Client: The surface in question is a mostly helical face of a YfcL family protein from Aliidiomarina, whose sequence here may be only one domain. Acidic side chains line part of it, greasy and aromatic ones another, and a short loop lies alongside. A nanobody covers it. Residues are numbered sequentially along each chain, not by an antibody scheme.
The target sequence is: MSNESAVSIIAYAEQLEPVFDHAVETGSDDELFASGYLRGHFDLIVAQCDLAGEHNPEQFWAQLDAALERSKEELNPQDRAHVQNMLTRLKDAG
The starting nanobody is: QVQLQESGGGLVQPGGSLRLSCAASGSISSLSSIGWYRQTPGNQRELVATIRRRSSPYYADSLKGRFTISRENAENTVYLQMNSLKPEDTAIYYCKYLDLLGGVGFETYWGQGTQVTVSS

Predicted starting complex, target first:
Amino acid sequence: MSNESAVSIIAYAEQLEPVFDHAVETGSDDELFASGYLRGHFDLIVAQCDLAGEHNPEQFWAQLDAALERSKEELNPQDRAHVQNMLTRLKDAG
Amino acid sequence: QVQLQESGGGLVQPGGSLRLSCAASGSISSLSSIGWYRQTPGNQRELVATIRRRSSPYYADSLKGRFTISRENAENTVYLQMNSLKPEDTAIYYCKYLDLLGGVGFETYWGQGTQVTVSS
């Protein structure tokens, strides 16, 4: 991919893969659960942004935050915290 | 596709006990979260308890000490032991399975529900 792909949301999302990879390789069961759960929302929002032509990372993060807020009641408070920790790690890498 | 079947509901007097079962068909990921929710008419489903492999079970604060969730290894079955039942525990109880799709996402499956009625 050229420098142009570094601007697309797909290329942006690909740069974050090592964060998920690290959790899979070294994470506790709580981290593995949180990583898989977060990855599901992450991949969906990437696909939605790409389909809509939205490649601005700020909009991507806002949509991801909104999706996690809408779904938070499906998790117990402890798992919500694990997901938030994983989200923070993801945002720090982006 | 995973299908969930709840059983063990029924009519019981206050102070009594019931044991709910949730049997899942198909393969279950070892990292999946399984839980019980309950719903009364006109209200949203309320989280009761959840269990994951190698994690402490979670219980809603209002139910602490009266309910116990457990999971049999090799069996696709999760249980909710409900003791010291009160009329306020009357509800339809649903099990929910949150399955991690090999690390690339998740699916949510709900059972059809089993009625628990606590009345004198």

Consultant: Nobody has made or tested any of these binders; the structures and the binding effects alike are computed predictions. In the starting model, the binder's R52 forms salt bridges with the target's D30 and D79 and lies against its F33, while R54 pairs with D29. From CDR3, L98, L100 and F106 cover the target's F33, G36, Y37, G40 and H41. Y58 rests on N76 and P77 in the loop, and T50 hydrogen-bonds to N76. That design is the first incumbent.

Client: Take S33R/L98F first. In the incumbent, the binder's S33 sits on the target's F33, and L98 touches F33, Y37 and E74. Is binding predicted to rise after these two substitutions?

Consultant: No, it is predicted to fall, and by a large margin. The model finds no reliable placement for the mutant, so there are no new contacts to read. Both substitutions add bulk near F33, which may be the trouble, but the pair can't be separated. The incumbent stands.

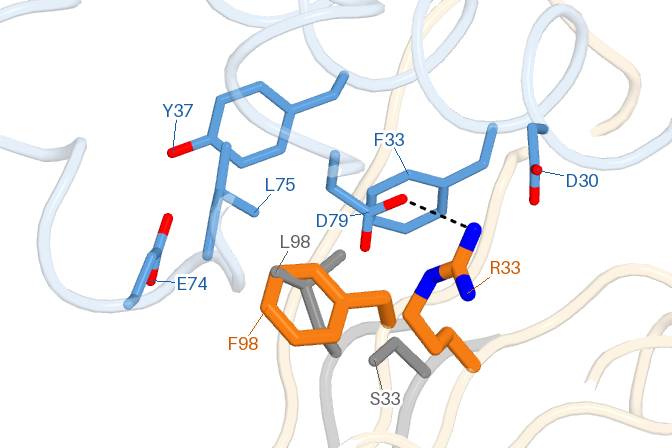
S33R and L98F on the binder, with the old side chains in gray, the new ones in orange and the target's D30, F33, Y37, E74, L75 and D79 in blue. In every panel, a dashed line is a polar contact in that particular model; the description keeps to bonds found in a majority of the models.

Client: Next is R52L/R54G, which removes the arginine that pairs with the target's D30 and D79 and the one that pairs with D29. Does it make a better or a worse binder?

Consultant: A much worse one, by prediction. Again the modelled complex is too uncertain to show what replaces the old contacts. The likely reason is charge: two positive side chains facing acidic residues are gone. The incumbent is unchanged.

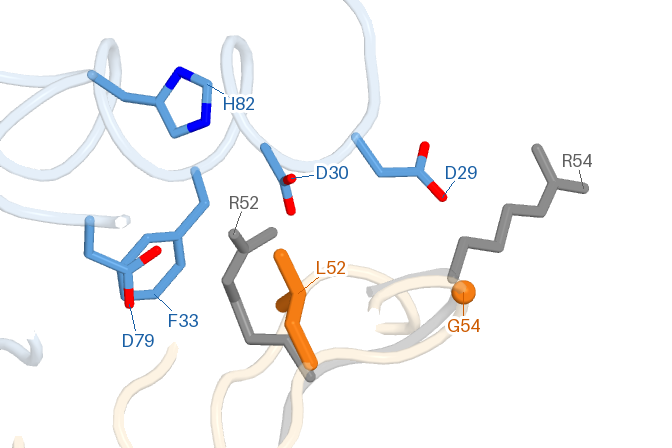
R52L and R54G, with the target's D29, D30, F33, D79 and H82.

Client: Now L31V/Y58W. The binder's L31 lies against the target's L32, and Y58 against N76 and P77. Might this mutant be expected to bind more poorly?

Consultant: No; it is expected to bind better, and it becomes the incumbent. V31 reaches F33 as well as L32, and W58 keeps N76 and P77. Elsewhere, the backbone of the binder's G103 gains hydrogen bonds to the target's S35 and G36, while L47 loses N76 and K96 loses its hydrogen bond to the backbone of E74. Tryptophan's larger aromatic surface may help over P77, though the two substitutions can't be credited separately.

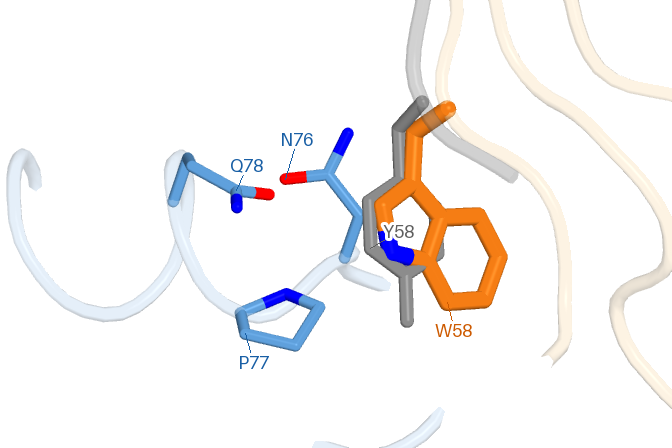
Y58W beside the target's N76, P77 and Q78.

Client: On that new incumbent, S33T/G103W. S33 touches the target's F33, and G103 makes those backbone hydrogen bonds to S35 and G36. Is binding predicted to rise?

Consultant: No, a steep fall is predicted. T33 still touches F33, but W103 finds no lasting contact and both backbone hydrogen bonds disappear. L98 and L100 also let go of the target's Y37. Bulk in place of glycine is a plausible cause, though S33T changes at the same time. The incumbent remains.

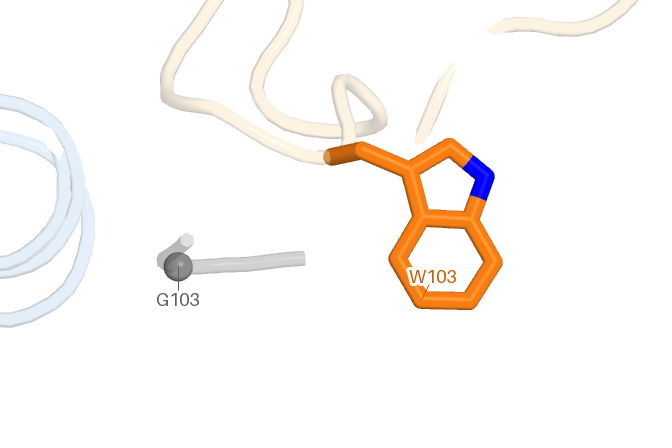
G103W, with the old binder laid onto the new pose; no target residue is close enough to be drawn.

Client: What of R54Y/L100A? R54 has its salt bridge with the target's D29, and L100 packs against F33, G36 and Y37. Is the mutant a better or a worse binder?

Consultant: Neither; it is predicted to be comparable, so the incumbent is kept. Y54 rests on D29 without the salt bridge, and A100 keeps only F33. F106 loses G40 and H41, yet V104 now meets V24 and S55 hydrogen-bonds to D30. These gains may offset the losses, but the contacts don't settle it.

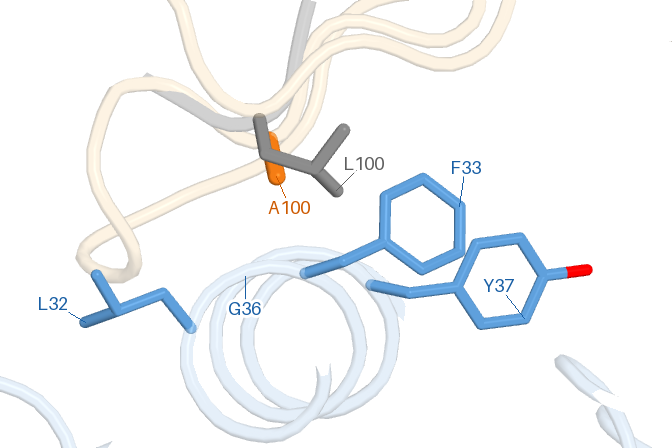
L100A, with the target's L32, F33, G36 and Y37.

Client: G103F comes alone, replacing the glycine whose backbone hydrogen-bonds to the target's S35 and G36. Might it be expected to bind more poorly?

Consultant: Yes, far more poorly. F103 has no steady contact with the target, and both hydrogen bonds are lost. Small gains elsewhere, such as S55 hydrogen-bonding to D30, don't rescue the prediction. With a single substitution, the blame falls on position 103, where a large side chain again seems unwelcome. The incumbent stays.

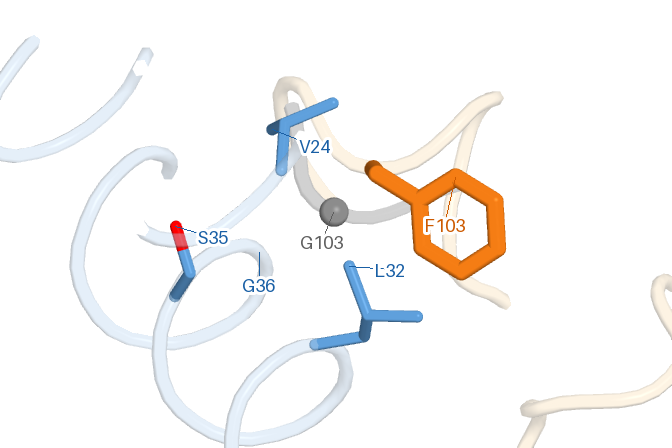
G103F, with the target's V24, L32, S35 and G36.

Client: Back to the arginines with R52A/R54N. R52 still bridges to the target's D30 and D79 and touches F33; R54 bridges to D29. Does predicted binding rise?

Consultant: No, it drops sharply, and the mutant has no dependable modelled pose. Lost positive charge opposite the acids is again the simplest explanation. The R54Y mutant held level without a charge at 54, which hints that R52 matters more, but this pair can't prove it. The incumbent is retained.

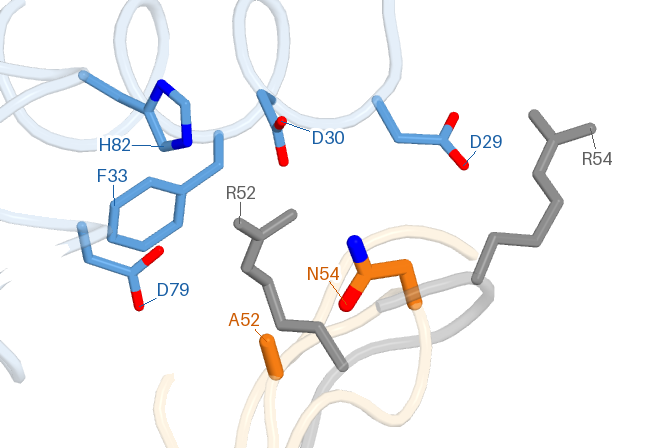
R52A and R54N, with the target's D29, D30, F33, D79 and H82.

Client: R54N returns in R54N/G105Y. R54 bridges to the target's D29, while G105 only grazes G36, Y37, R39 and G40. Would this be a better or a worse binder?

Consultant: A worse one, by prediction, so it isn't adopted. N54 hydrogen-bonds to D29, but Y105 merely brushes D43. The backbone hydrogen bonds from G103 go, and L100 leaves Y37. The added bulk at 105 may disturb CDR3, though R54N could share the cost.

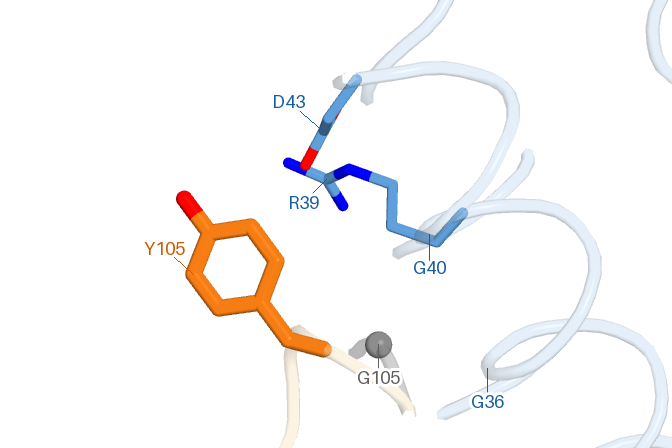
G105Y, with the target's G36, R39, G40 and D43.

Client: Then R53S/L100I. R53 scarcely meets the target's D29; L100 covers F33, G36 and Y37. Might the mutant be expected to bind more poorly?

Consultant: No; better binding is predicted, and both substitutions are carried forward. S53 has no steady contact, and I100 touches the same three residues as the leucine did. V31 gains D29 and L47 regains N76. Those changes are too modest to explain the improvement or to say which substitution earns it.

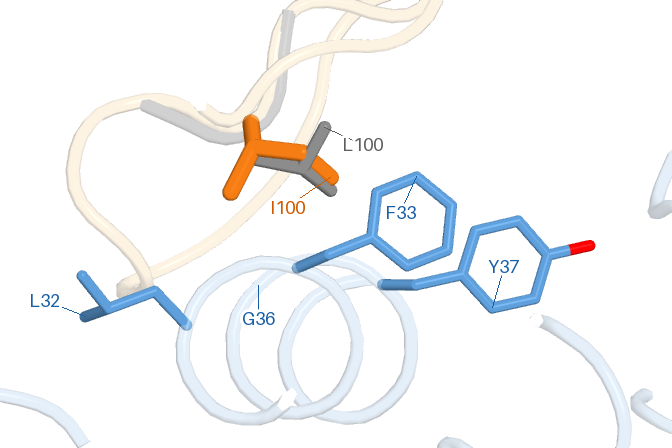
L100I, with the target's L32, F33, G36 and Y37.

Client: G102I is another single substitution. The glycine only skims the target's V24 and L32. Is binding predicted to rise after it?

Consultant: Yes, it rises, and G102I joins the incumbent. I102 now packs against both V24 and L32. That comes despite losses elsewhere: the binder's Y37 gives up a hydrogen bond to the backbone of E74, L47 leaves N76, and the G103 backbone no longer hydrogen-bonds to S35. A greasy side chain meeting greasy neighbours is the likely benefit.

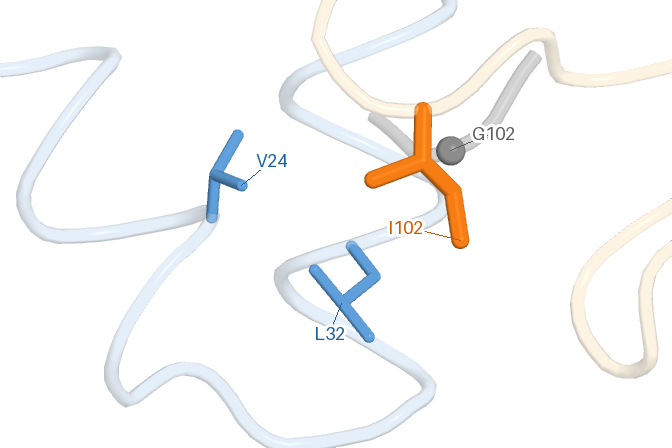
G102I beside the target's V24 and L32.

Client: Consider S33R/W58L on that incumbent. S33 touches the target's F33, and W58 covers N76 and P77. Does this turn it into a better or a worse binder?

Consultant: Worse, according to the prediction, and the incumbent holds. R33 does form salt bridges with D30 and D79, but R52 loses its own bridge to D79 and its contact with F33. L58 touches nothing steadily. The new arginine seems partly to duplicate R52's work, while the loop loses its aromatic partner.

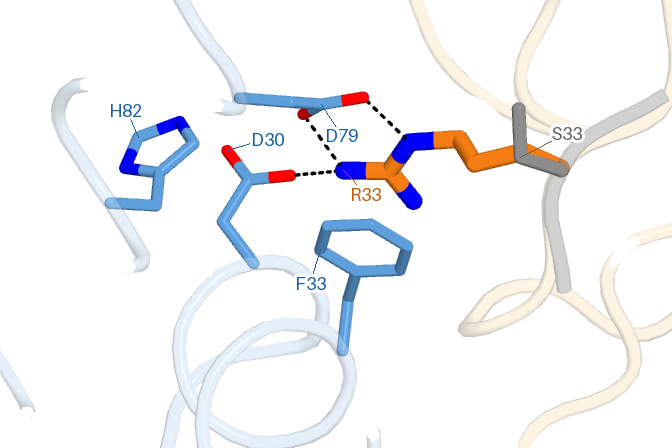
S33R, with the target's D30, F33, D79 and H82.

Client: I102A trims the isoleucine that packs against the target's V24 and L32. Might it be expected to bind more poorly?

Consultant: No; similar binding is predicted, so the incumbent isn't replaced. A102 keeps L32 and loses V24, while the binder's Y37 regains its hydrogen bond to the backbone of E74. A small nonpolar side chain may be nearly enough at this position.

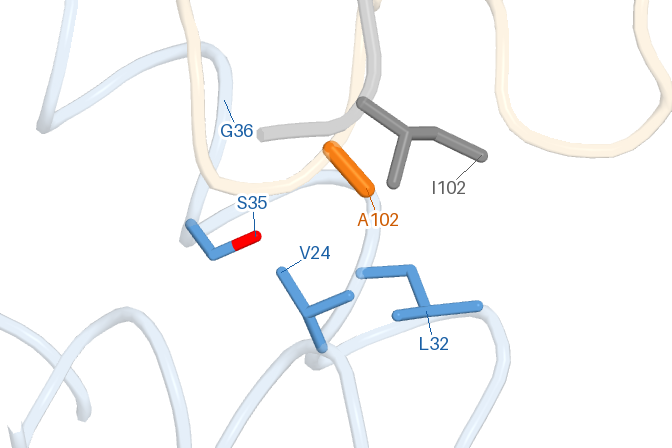
I102A, with the target's V24, L32, S35 and G36.

Client: W58Y/I100L puts back the starting residues at two positions. W58 lies on the target's N76 and P77, and I100 on F33, G36 and Y37. Is a rise in binding predicted?

Consultant: No, a large fall. Y58 still covers N76 and P77; L100 trades Y37 for L32. Some contacts are even gained, including R52 hydrogen-bonding to the backbone of D29. The contacts don't account for so big a drop, and the two changes can't be told apart. The incumbent stays.

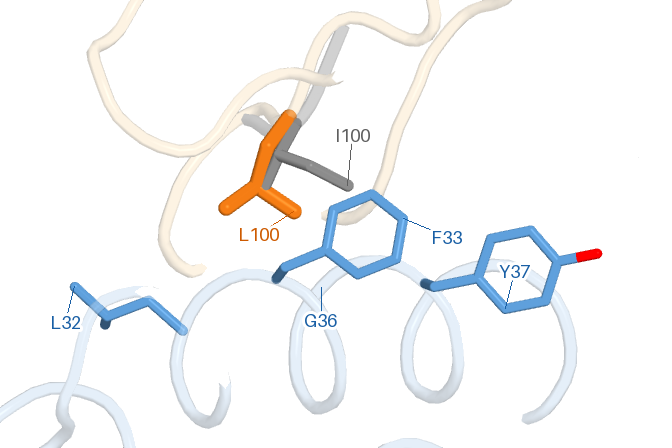
I100L, with the target's L32, F33, G36 and Y37.

Client: L98R/G103I, then. L98 packs against the target's F33 and Y37; G103 now only brushes V24 and R39. Better or worse?

Consultant: Much worse, by prediction, with no trustworthy pose to inspect. Placing a charge where leucine met two aromatic residues is a likely problem, and bulk at 103 has already looked costly. Their shares are unknown, and the incumbent is kept.

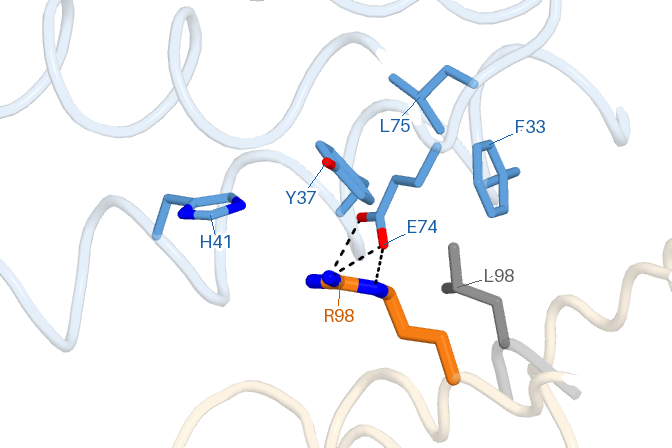
L98R, with the target's F33, Y37, H41, E74 and L75.

Client: How about R52F/V104R? R52 bridges to the target's D30 and D79 and packs against D30 and F33, whereas V104 only grazes R39 and D43. Might poorer binding be expected?

Consultant: Yes, far poorer. F52 keeps F33 but has no salt bridge, and R104 grazes the same two residues as before. The lost charge pairing is the likeliest cause, with some doubt because V104R came along. The incumbent survives.

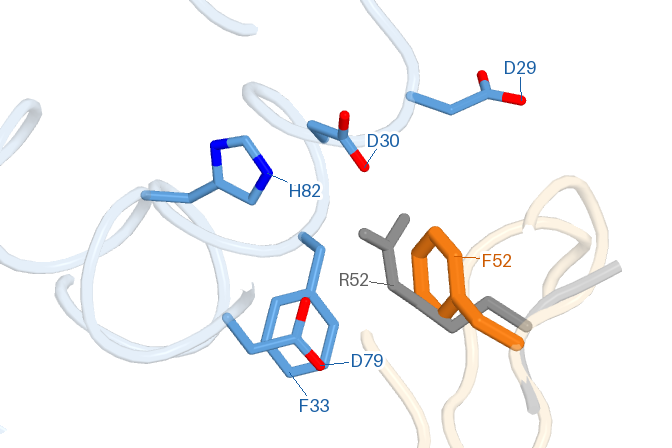
R52F, with the target's D29, D30, F33, D79 and H82.

Client: I100Y/F106L alters two CDR3 anchors: I100 on the target's F33, G36 and Y37, and F106 on Y37, G40 and H41. Does predicted binding rise?

Consultant: No, it falls heavily, and the model offers no pose firm enough to interpret. Tyrosine is larger and more polar than isoleucine, and leucine lacks phenylalanine's ring; either change could be responsible. The incumbent is untouched.

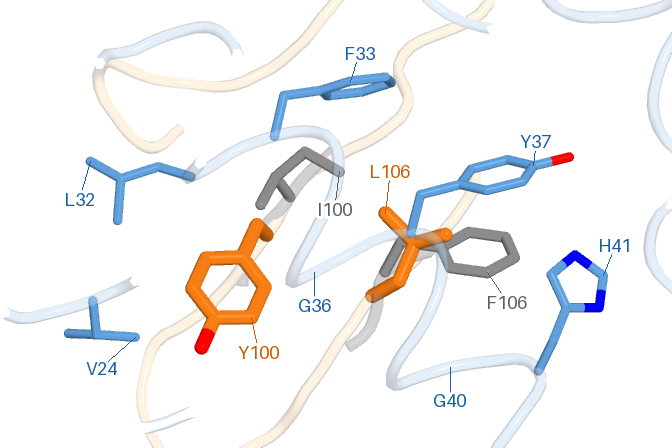
I100Y and F106L, with the target's V24, L32, F33, G36, Y37, G40 and H41.

Client: Last, R54T/I102Y. R54 now barely meets the target's D29, and I102 packs against V24 and L32. A better or a worse binder?

Consultant: A worse one, by prediction, so the incumbent stays. T54 has no steady contact, Y102 keeps only L32, and I100 loses Y37. Losing V24 can't be the whole story, since I102A lost it at little cost; tyrosine's extra size or polarity may matter.

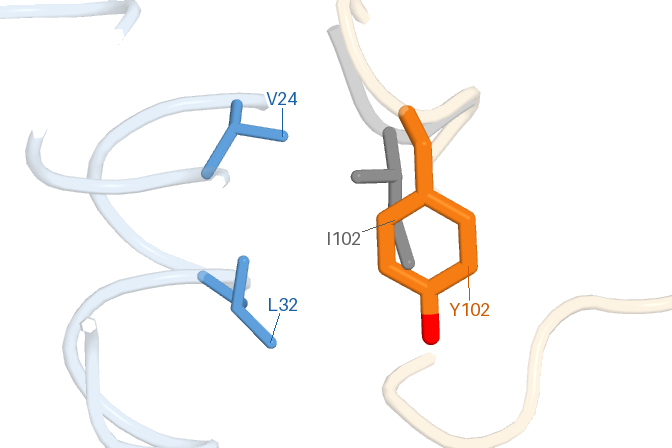
I102Y beside the target's V24 and L32.

Client: So which design finishes on top?

Consultant: The incumbent carrying L31V, Y58W, R53S, L100I and G102I, predicted to bind far better than the start.
Its sequence is: QVQLQESGGGLVQPGGSLRLSCAASGSISSVSSIGWYRQTPGNQRELVATIRSRSSPWYADSLKGRFTISRENAENTVYLQMNSLKPEDTAIYYCKYLDILIGVGFETYWGQGTQVTVSS

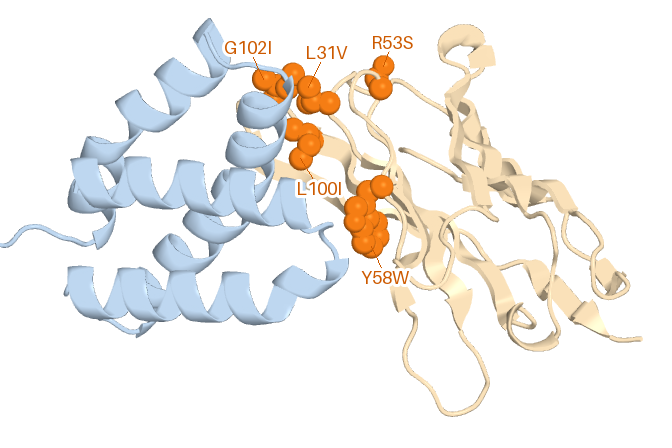
The whole final complex, with the target in pale blue, the binder in pale orange and the side chains that differ from the start as orange spheres.

Client: What, then, does this target want from a binder?

Consultant: The predictions favor a positive charge at 52, facing the target's D30 and D79: leucine, alanine and phenylalanine there all sit in heavily losing mutants, though always with a partner. Position 54 is less clear. Its contact with D29 is weak by the end, and its replacements range from neutral to poor, never tested alone.

Against F33 and Y37, keep nonpolar side chains at 98 and 100. Isoleucine at 100 belongs to the best design, alanine once held level, and leucine and tyrosine appear in losing pairs. F106 is worth keeping over Y37, G40 and H41, with the doubt that its only replacement came beside I100Y. At 102, a nonpolar side chain suits V24 and L32, and even alanine is predicted to do about as well as isoleucine.

Tryptophan at 58 is favored over N76 and P77, and small S33 is best left alone beside F33, though both lessons rest on paired substitutions. The clearest thing to avoid is bulk at G103: phenylalanine alone is predicted to be very costly, and the pairs with tryptophan or isoleucine agree.